# Tuning an antibody Fv against an antibiotic biosynthesis monooxygenase

The target, an antibiotic biosynthesis monooxygenase from Actinomycetota: MAFVVAATWRAVPGAEERIAKIIELLTPLSRAEEKVLFFQGQVDPDEPGTFLLYEQYADASGYADHRDTPHFRQYVLGEAIPQLASREVRTFHTIDPR

The starting Fv: VH: EVQLVQSGAEVKKPGESLKISCKGSGYTFTKHFLGWVRQMPGKGLEWMGDIYPKANIATYSEKFKVQVTISADKSISTAYLQWSSLKASDTAMYYCARNGYFEDKIYFVVLDYWGQGTLVTVSS VL: DIVMTQTPLSLSVTPGQPASISCRSSQSLLFVNGNSALHWYLQKPGQSPQLLIYKVSDRFSGVPDRFSGSGSGTDFTLKISRVEAEDVGVYYCSQSFQTPYTFGQGTKVEIK

Structure prediction before any mutation:
Amino acid sequence: MAFVVAATWRAVPGAEERIAKIIELLTPLSRAEEKVLFFQGQVDPDEPGTFLLYEQYADASGYADHRDTPHFRQYVLGEAIPQLASREVRTFHTIDPR
Amino acid sequence: EVQLVQSGAEVKKPGESLKISCKGSGYTFTKHFLGWVRQMPGKGLEWMGDIYPKANIATYSEKFKVQVTISADKSISTAYLQWSSLKASDTAMYYCARNGYFEDKIYFVVLDYWGQGTLVTVSS
Amino acid sequence: DIVMTQTPLSLSVTPGQPASISCRSSQSLLFVNGNSALHWYLQKPGQSPQLLIYKVSDRFSGVPDRFSGSGSGTDFTLKISRVEAEDVGVYYCSQSFQTPYTFGQGTKVEIK
């Protein structure tokens, strides 16, 4: 059973390309974290500037560790959030097949 | 206290390889990116790139991306800047500098602590 | 890349006089919360650069209050209310709004 984070990011007008680039930089850094099982950003094909970051962690402590990384501080807190019109974070657990 | 100690000055010829080092102490090495900054003789500062030491993943300024390799060995709290084939135009002072983070709500990347510099001289 | 432009490139000051250095960015450094990702470094003769001011106006630890920063967006200013001999060196503005991080050309401050 994995811990899931689904974050929806909506860029302010004019920041769309920069937010996409931040997600590109963030992804390999996040995938290198011990407890990250899956990390993938997506863009809404019908709404440029709306992104989904789909993340899976070994457990909730993995998401806590992620938020304490230098790349979270730099790219998420320092660069992305100041250029987002909105950010919504939802958490789930996986429902694993038998 | 936070310290960044760099390897000593180097005198090289064009075409030779070189690897210079920066050792961090007084902080958790894997919790900060560590950057490299070039200063050519009589010139200003140029950010070359930085590295996440925990995963050995570097980000480069496009200008330097094919010219140098940035790496780290977290087991000895050391980062490296490396050339496979030096040019005379690589003659410069090279600083390592730690990415610092401020503010609880919005973090700013600053270069809060700097190494003493490594002078690299490349001449035929 | 964000280009940082400093003026003047050189400044000769009588001790005790004020000094002012301008920095302009090629694009806005302004975040939605009103803060700008603009910082100042000082490189004293023969030394490594050191952080002086971050986030436009916040003094780094140990920096005297005669140093002050102001500005927003694209136009920023560093002021030294009374220049002292220890203030000689090259001052750089820099941006951390996005990679690659970039510096101004530097302003050399000398004592007359």

The site is mostly helical. Heavy-chain loops meet target L29 and the stretch from D68 to L77, while light-chain loops reach target V12, R18, P82 and Q83. Numbering is sequential along each chain and follows no antibody scheme. All structures and outcomes here are computational predictions, not assay results.

Each round mutates the best design so far, called the reference, which changes only when a variant outranks it.

## The heavy-chain loops around target P70 and Q74

Round 1 changes F to W at heavy-chain position 33, in CDR-H1, where the phenyl ring rests against target L29, P70 and H71. The mutation is predicted to be severely damaging. No reliable binding arrangement emerges, perhaps because the larger indole cannot fit among these residues.

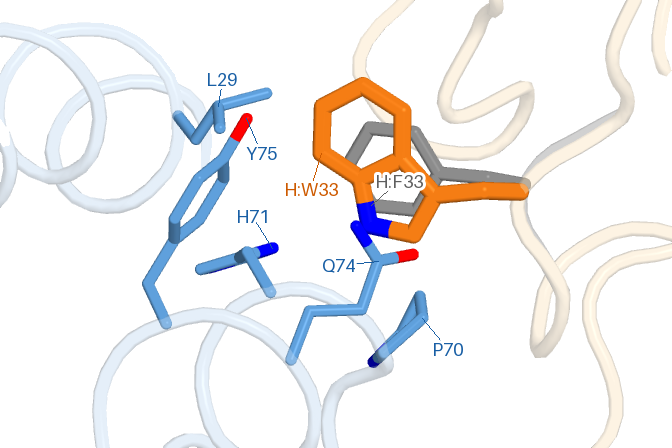
Heavy-chain F to W at position 33, overlaid on the reference pose, with the old side chain gray, the new one orange and target L29, P70, H71, Q74 and Y75 blue. The close-ups each come from a single predicted structure, whose polar contacts are dashed; the text follows the consensus of the predictions, so the two can differ.

Round 2 makes two heavy-chain mutations: K to L at position 31, which forms a salt bridge with target D68, and Y to H at position 107, which lies against target R73 and L77. The pair is predicted to be neutral. Leucine only grazes target P70, histidine keeps the tyrosine's partners, and heavy-chain Y101 loses target P70 and Q74. The salt bridge appears dispensable here.

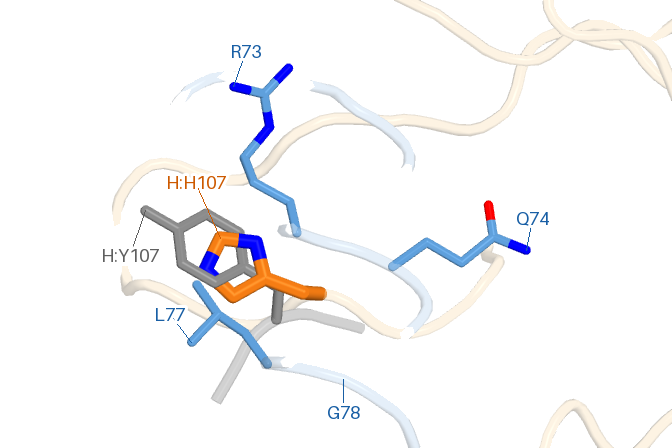
Heavy-chain Y to H at position 107, beside target R73, Q74, L77 and G78.

Round 3 changes V to L at heavy-chain position 109, a CDR-H3 residue packed against target Q74. By the model, the variant is about as likely to bind. The longer leucine makes only faint contact with Q74, and heavy-chain Y101 lets go of that residue, so the extra bulk seems to buy nothing.

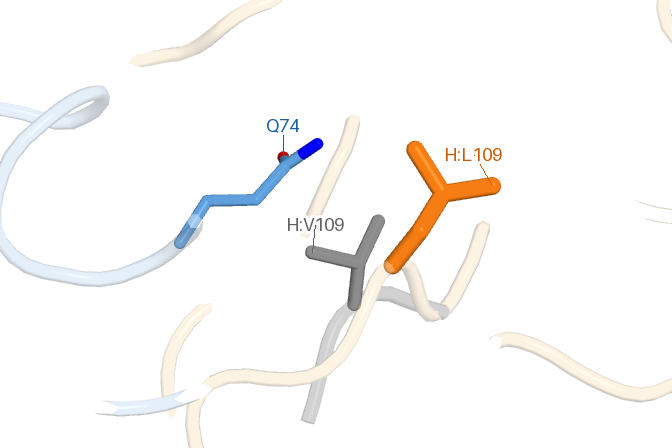
Heavy-chain V to L at position 109, beside target Q74.

Round 4 combines F to Y at heavy-chain position 33, against target L29, P70 and H71, with T to V at light-chain position 99, which brushes target R18 and L25. The variant is far inferior by the score and cannot be placed with confidence. Burying a new hydroxyl or removing threonine's could each be responsible.

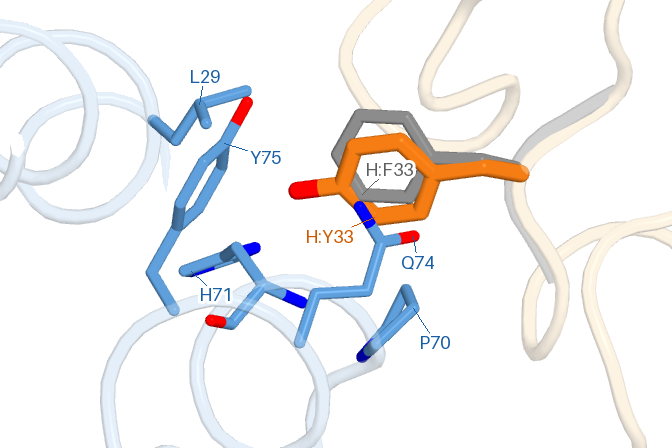
Heavy-chain F to Y at position 33, overlaid on the reference pose, with target L29, P70, H71, Q74 and Y75.

Round 5 changes Y to A at heavy-chain position 101, which contacts target P70 and R73 and hydrogen-bonds to Q74. The mutation is predicted to be tolerated. Alanine makes no lasting contact, but heavy-chain F102 now meets target R73 and light-chain F31 meets target E79, which may compensate.

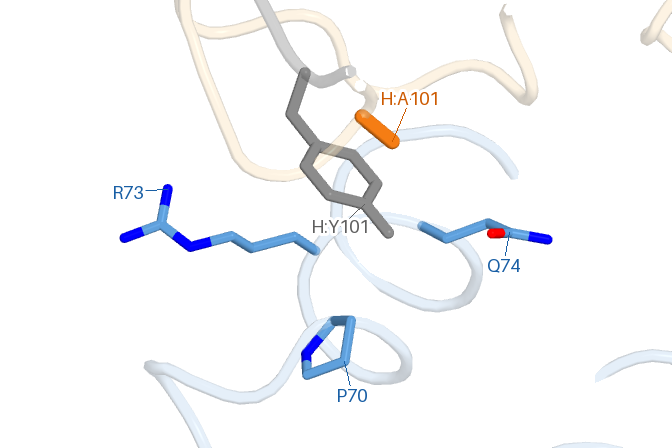
Heavy-chain Y to A at position 101, with target P70, R73 and Q74.

Round 6 changes N to K at heavy-chain position 99, a CDR-H3 residue hydrogen-bonded to target Q74. This is predicted to be beneficial, and the variant becomes the reference. Lysine keeps the bond and also packs against Q74, while heavy-chain Y101 gives up that contact. A long, flexible chain ending in a hydrogen-bond donor probably reaches the glutamine more comfortably.

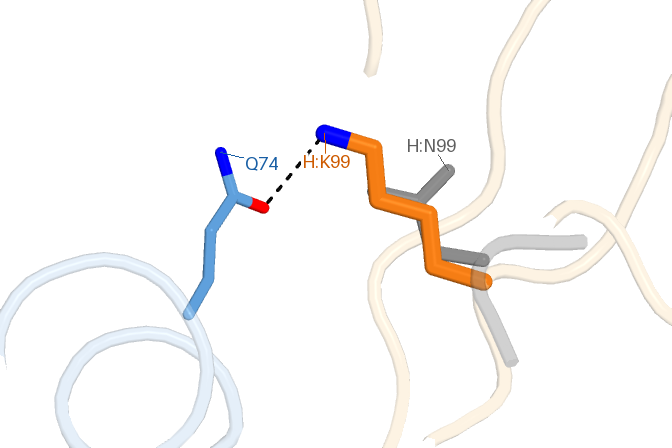
Heavy-chain N to K at position 99, beside target Q74.

Round 7 mutates the heavy chain from K to S at position 99, the partner of target Q74, and from Y to W at position 101, against target P70 and R73. The variant is less likely to bind, by the model. Serine scarcely reaches Q74, and tryptophan keeps only R73. Heavy-chain I106 and Y107 also lose target P82 and R73, respectively. The missing lysine bond is a plausible cause, though the mutations are not separated.

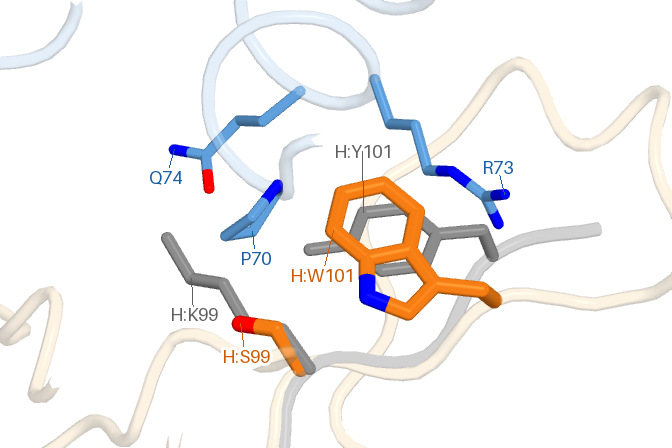
Heavy-chain K to S at position 99 and Y to W at position 101, with target P70, R73 and Q74.

## Both chains, from target L29 to E79

Round 8 pairs I to R at heavy-chain position 57, in CDR-H2 against target L29, with Y to F at light-chain position 101, hydrogen-bonded to target E79. Together they are predicted to be deleterious. Arginine lies along target P28 and L29, and phenylalanine trades the bond for packing with target Q74. Light-chain F97 gains target R18, while heavy-chain I106 loses target P82. The cost may come from placing a charge on a nonpolar patch, from the missing hydroxyl, or both.

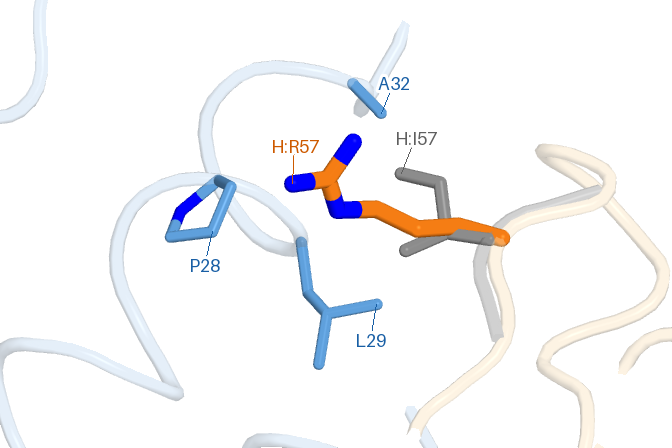
Heavy-chain I to R at position 57, with target P28, L29 and A32.

Round 9 pairs F to L at heavy-chain position 33, now against target L29, P70, H71 and Q74, with Y to E at light-chain position 101, bonded to target E79. The variant is superior by the score, and both mutations are carried forward. Leucine keeps P70 and Q74, while glutamate has no stable target contact. Light-chain T99 gains target L25, and heavy-chain Y101 exchanges target P70 for a hydrogen bond to R73. Smaller side chains may let the loops settle differently, but neither mutation can be credited alone.

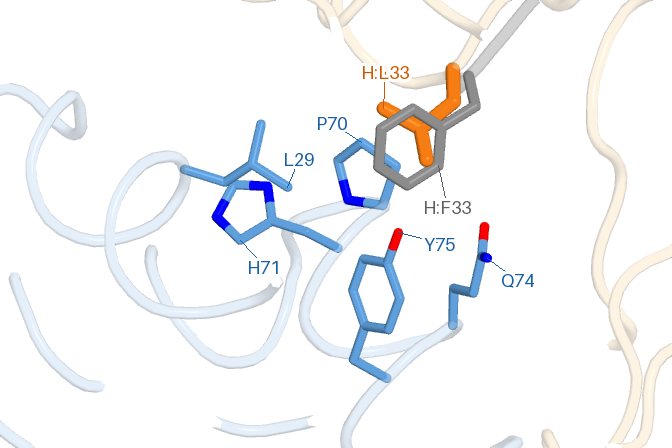
Heavy-chain F to L at position 33, with target L29, P70, H71, Q74 and Y75.

Round 10 changes K to V at heavy-chain position 99, hydrogen-bonded to target Q74. The mutation is predicted to be damaging. Valine, short and nonpolar, only skims the glutamine, which supports the idea that this position needs both reach and a donor.

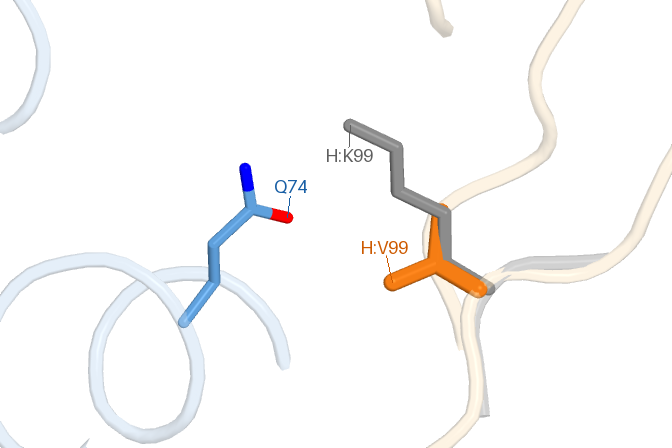
Heavy-chain K to V at position 99, beside target Q74.

## The light-chain loops at target L25 and P82

Round 11 changes T to N at light-chain position 99, in CDR-L3. Threonine touches target L25 and hydrogen-bonds to E79, with a backbone hydrogen bond to R18. The variant is level with the reference by the score. Asparagine retains only L25, and heavy-chain Y101 swaps its bond to target R73 for contact with P70. The threonine's bonds therefore seem inessential.

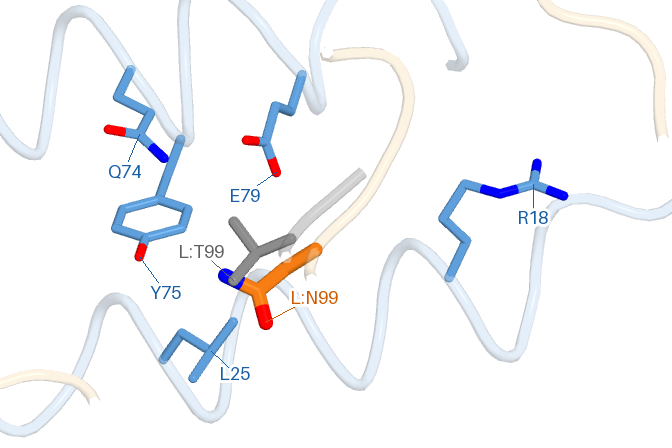
Light-chain T to N at position 99, with target R18, L25, Q74, Y75 and E79.

Round 12 changes V to T at light-chain position 32, in CDR-L1, which packs against target P82 and bonds to it backbone to backbone. The predicted effect is neutral. Threonine preserves that bond and replaces the packing with another hydrogen bond to the P82 backbone, possibly an even trade. Heavy-chain K31 also loses its salt bridge to target D68.

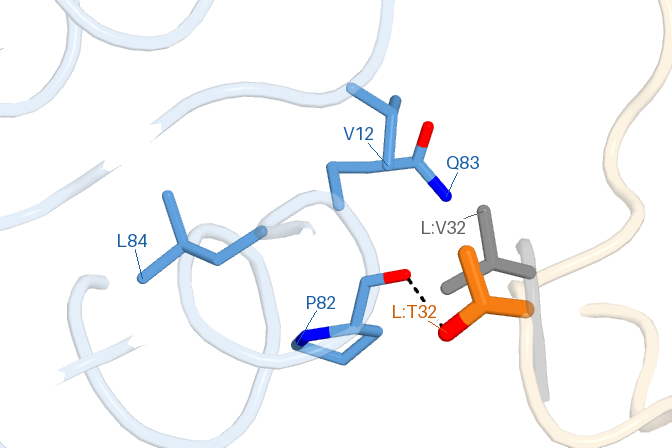
Light-chain V to T at position 32, with target V12, P82, Q83 and L84.

## Along the target from D68 to E79

Round 13 mutates the heavy chain from K to Y at position 31, salt-bridged to target D68, and from L to K at position 33, against target P70 and Q74. By the model, this variant is much less likely to bind. Tyrosine merely brushes target P70 and R73, while the new lysine contacts P70 and H71 and hydrogen-bonds to Q74 and Y75. Those bonds may not repay the cost of burying a charge, although the tyrosine could contribute too.

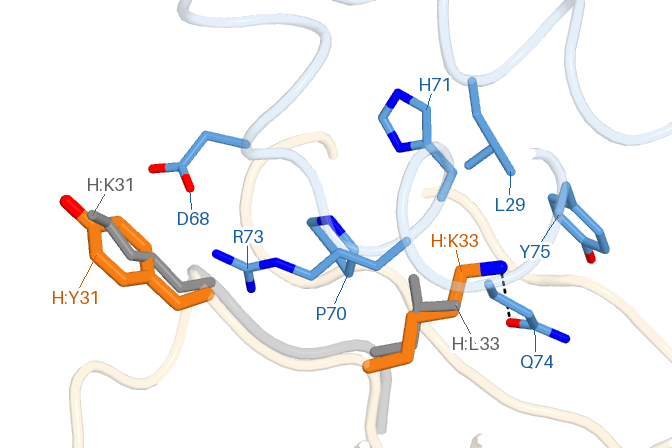
Heavy-chain K to Y at position 31 and L to K at position 33, with target residues including D68, P70, H71, Q74 and Y75.

Round 14 changes I to T at heavy-chain position 106, a CDR-H3 residue in marginal contact with target L77. The mutation is predicted to be advantageous and joins the reference. Threonine has no persistent target contact, and heavy-chain Y101 loses its bond to target R73, so the contacts do not explain the gain. A polar side chain may simply suit this part of the loop.

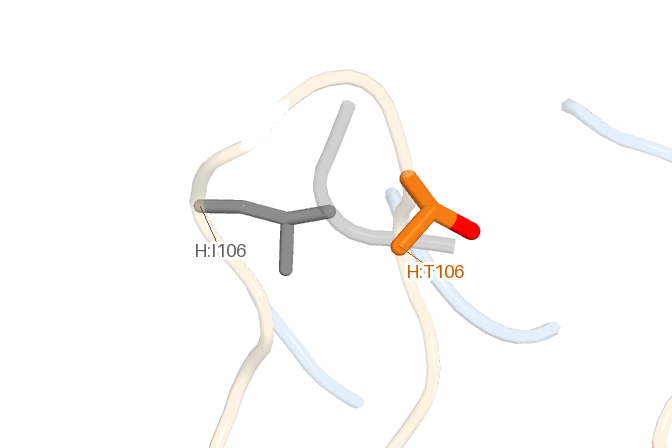
Heavy-chain I to T at position 106, with the earlier binder overlaid on the variant's pose and no target residue near enough to draw.

Round 15 combines V to Q at heavy-chain position 109, against target Q74, with T to S at light-chain position 99, which now touches target L25 and bonds to Q74 and E79. The result is inferior by the score. Glutamine keeps Q74 and adds a hydrogen bond to E79, but serine only grazes target L25, Q74, Y75 and E79. Lost L25 packing, which asparagine preserves in round 11, may matter, or the glutamine may crowd its neighbors.

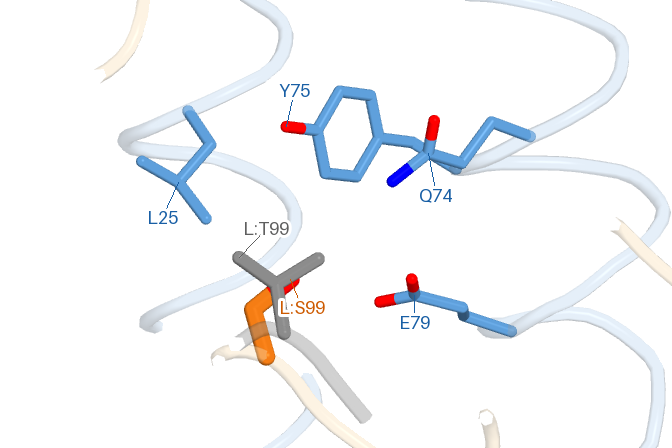
Light-chain T to S at position 99, with target L25, Q74, Y75 and E79.

Round 16 mutates the heavy chain from K to T at position 31, paired with target D68, and from L to V at position 33, against target P70. The combination is predicted to be strongly deleterious. Threonine loses the salt bridge and hardly reaches P70, valine still meets P70, and heavy-chain I57 loses target A32. Since the bridge is expendable in rounds 2 and 12, a poor fit of the shorter, beta-branched valine is plausible but unproven.

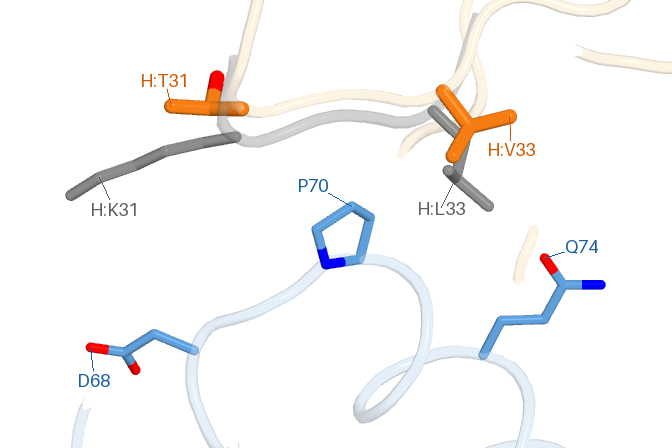
Heavy-chain K to T at position 31 and L to V at position 33, with target D68, P70 and Q74.

Round 17 changes Y to E at heavy-chain position 101, which lies against target R73. The model rates the variant less likely to bind. Glutamate keeps that contact and adds a salt bridge to R73, so the contacts alone do not account for the decline. With alanine tolerated here earlier, the penalty may lie in stripping water from a carboxylate.

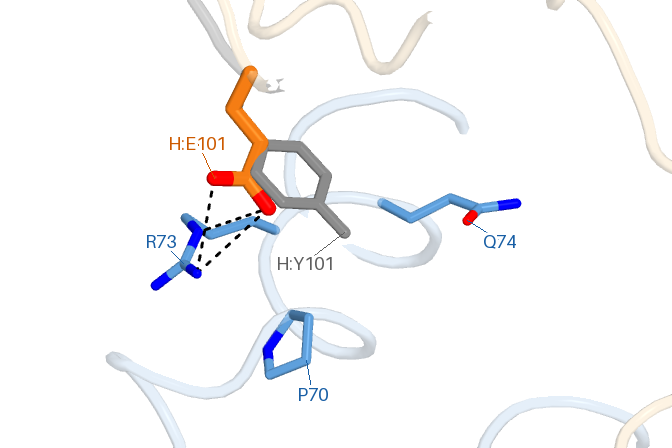
Heavy-chain Y to E at position 101, with target P70, R73 and Q74.

## The interface as a whole

The best design is the reference from round 14: VH: EVQLVQSGAEVKKPGESLKISCKGSGYTFTKHLLGWVRQMPGKGLEWMGDIYPKANIATYSEKFKVQVTISADKSISTAYLQWSSLKASDTAMYYCARKGYFEDKTYFVVLDYWGQGTLVTVSS VL: DIVMTQTPLSLSVTPGQPASISCRSSQSLLFVNGNSALHWYLQKPGQSPQLLIYKVSDRFSGVPDRFSGSGSGTDFTLKISRVEAEDVGVYYCSQSFQTPETFGQGTKVEIK

Its heavy chain carries F to L at position 33, N to K at position 99 and I to T at position 106, and its light chain carries Y to E at position 101. It is far superior to the start by the score, and its interface is predicted with confidence.

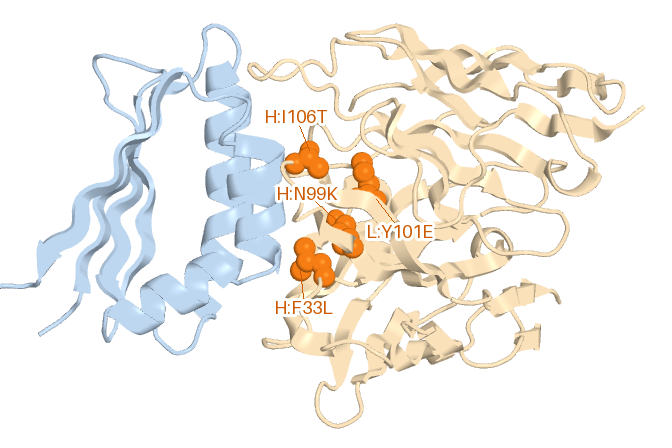
The whole final complex, with the target pale blue, the binder pale orange and side chains that differ from the start as orange spheres.

The predictions favor a long hydrogen-bond donor at heavy-chain position 99, facing target Q74, and a small polar residue at heavy-chain position 106. They also favor leucine at heavy-chain position 33, against target P70, in company with glutamate at light-chain position 101.

Around these, aromatic and aliphatic side chains supply the modelled packing. Heavy-chain Y52 and I57 cover target L29, and heavy-chain Y101, Y107 and V109 meet target R73, L77 and Q74, respectively. Light-chain F31, V32 and F97 cover the target loop at P82 and Q83, and light-chain position 99 seems best as a polar residue large enough to reach target L25.

The predictions argue against tryptophan at heavy-chain position 33 and, less certainly because they appear only in paired mutations, against tyrosine, lysine or valine there and arginine at heavy-chain position 57. They also disfavor side chains at heavy-chain position 99 that cannot bond to target Q74, and glutamate at heavy-chain position 101. On this surface, an added hydrogen bond or salt bridge does not by itself improve predicted binding.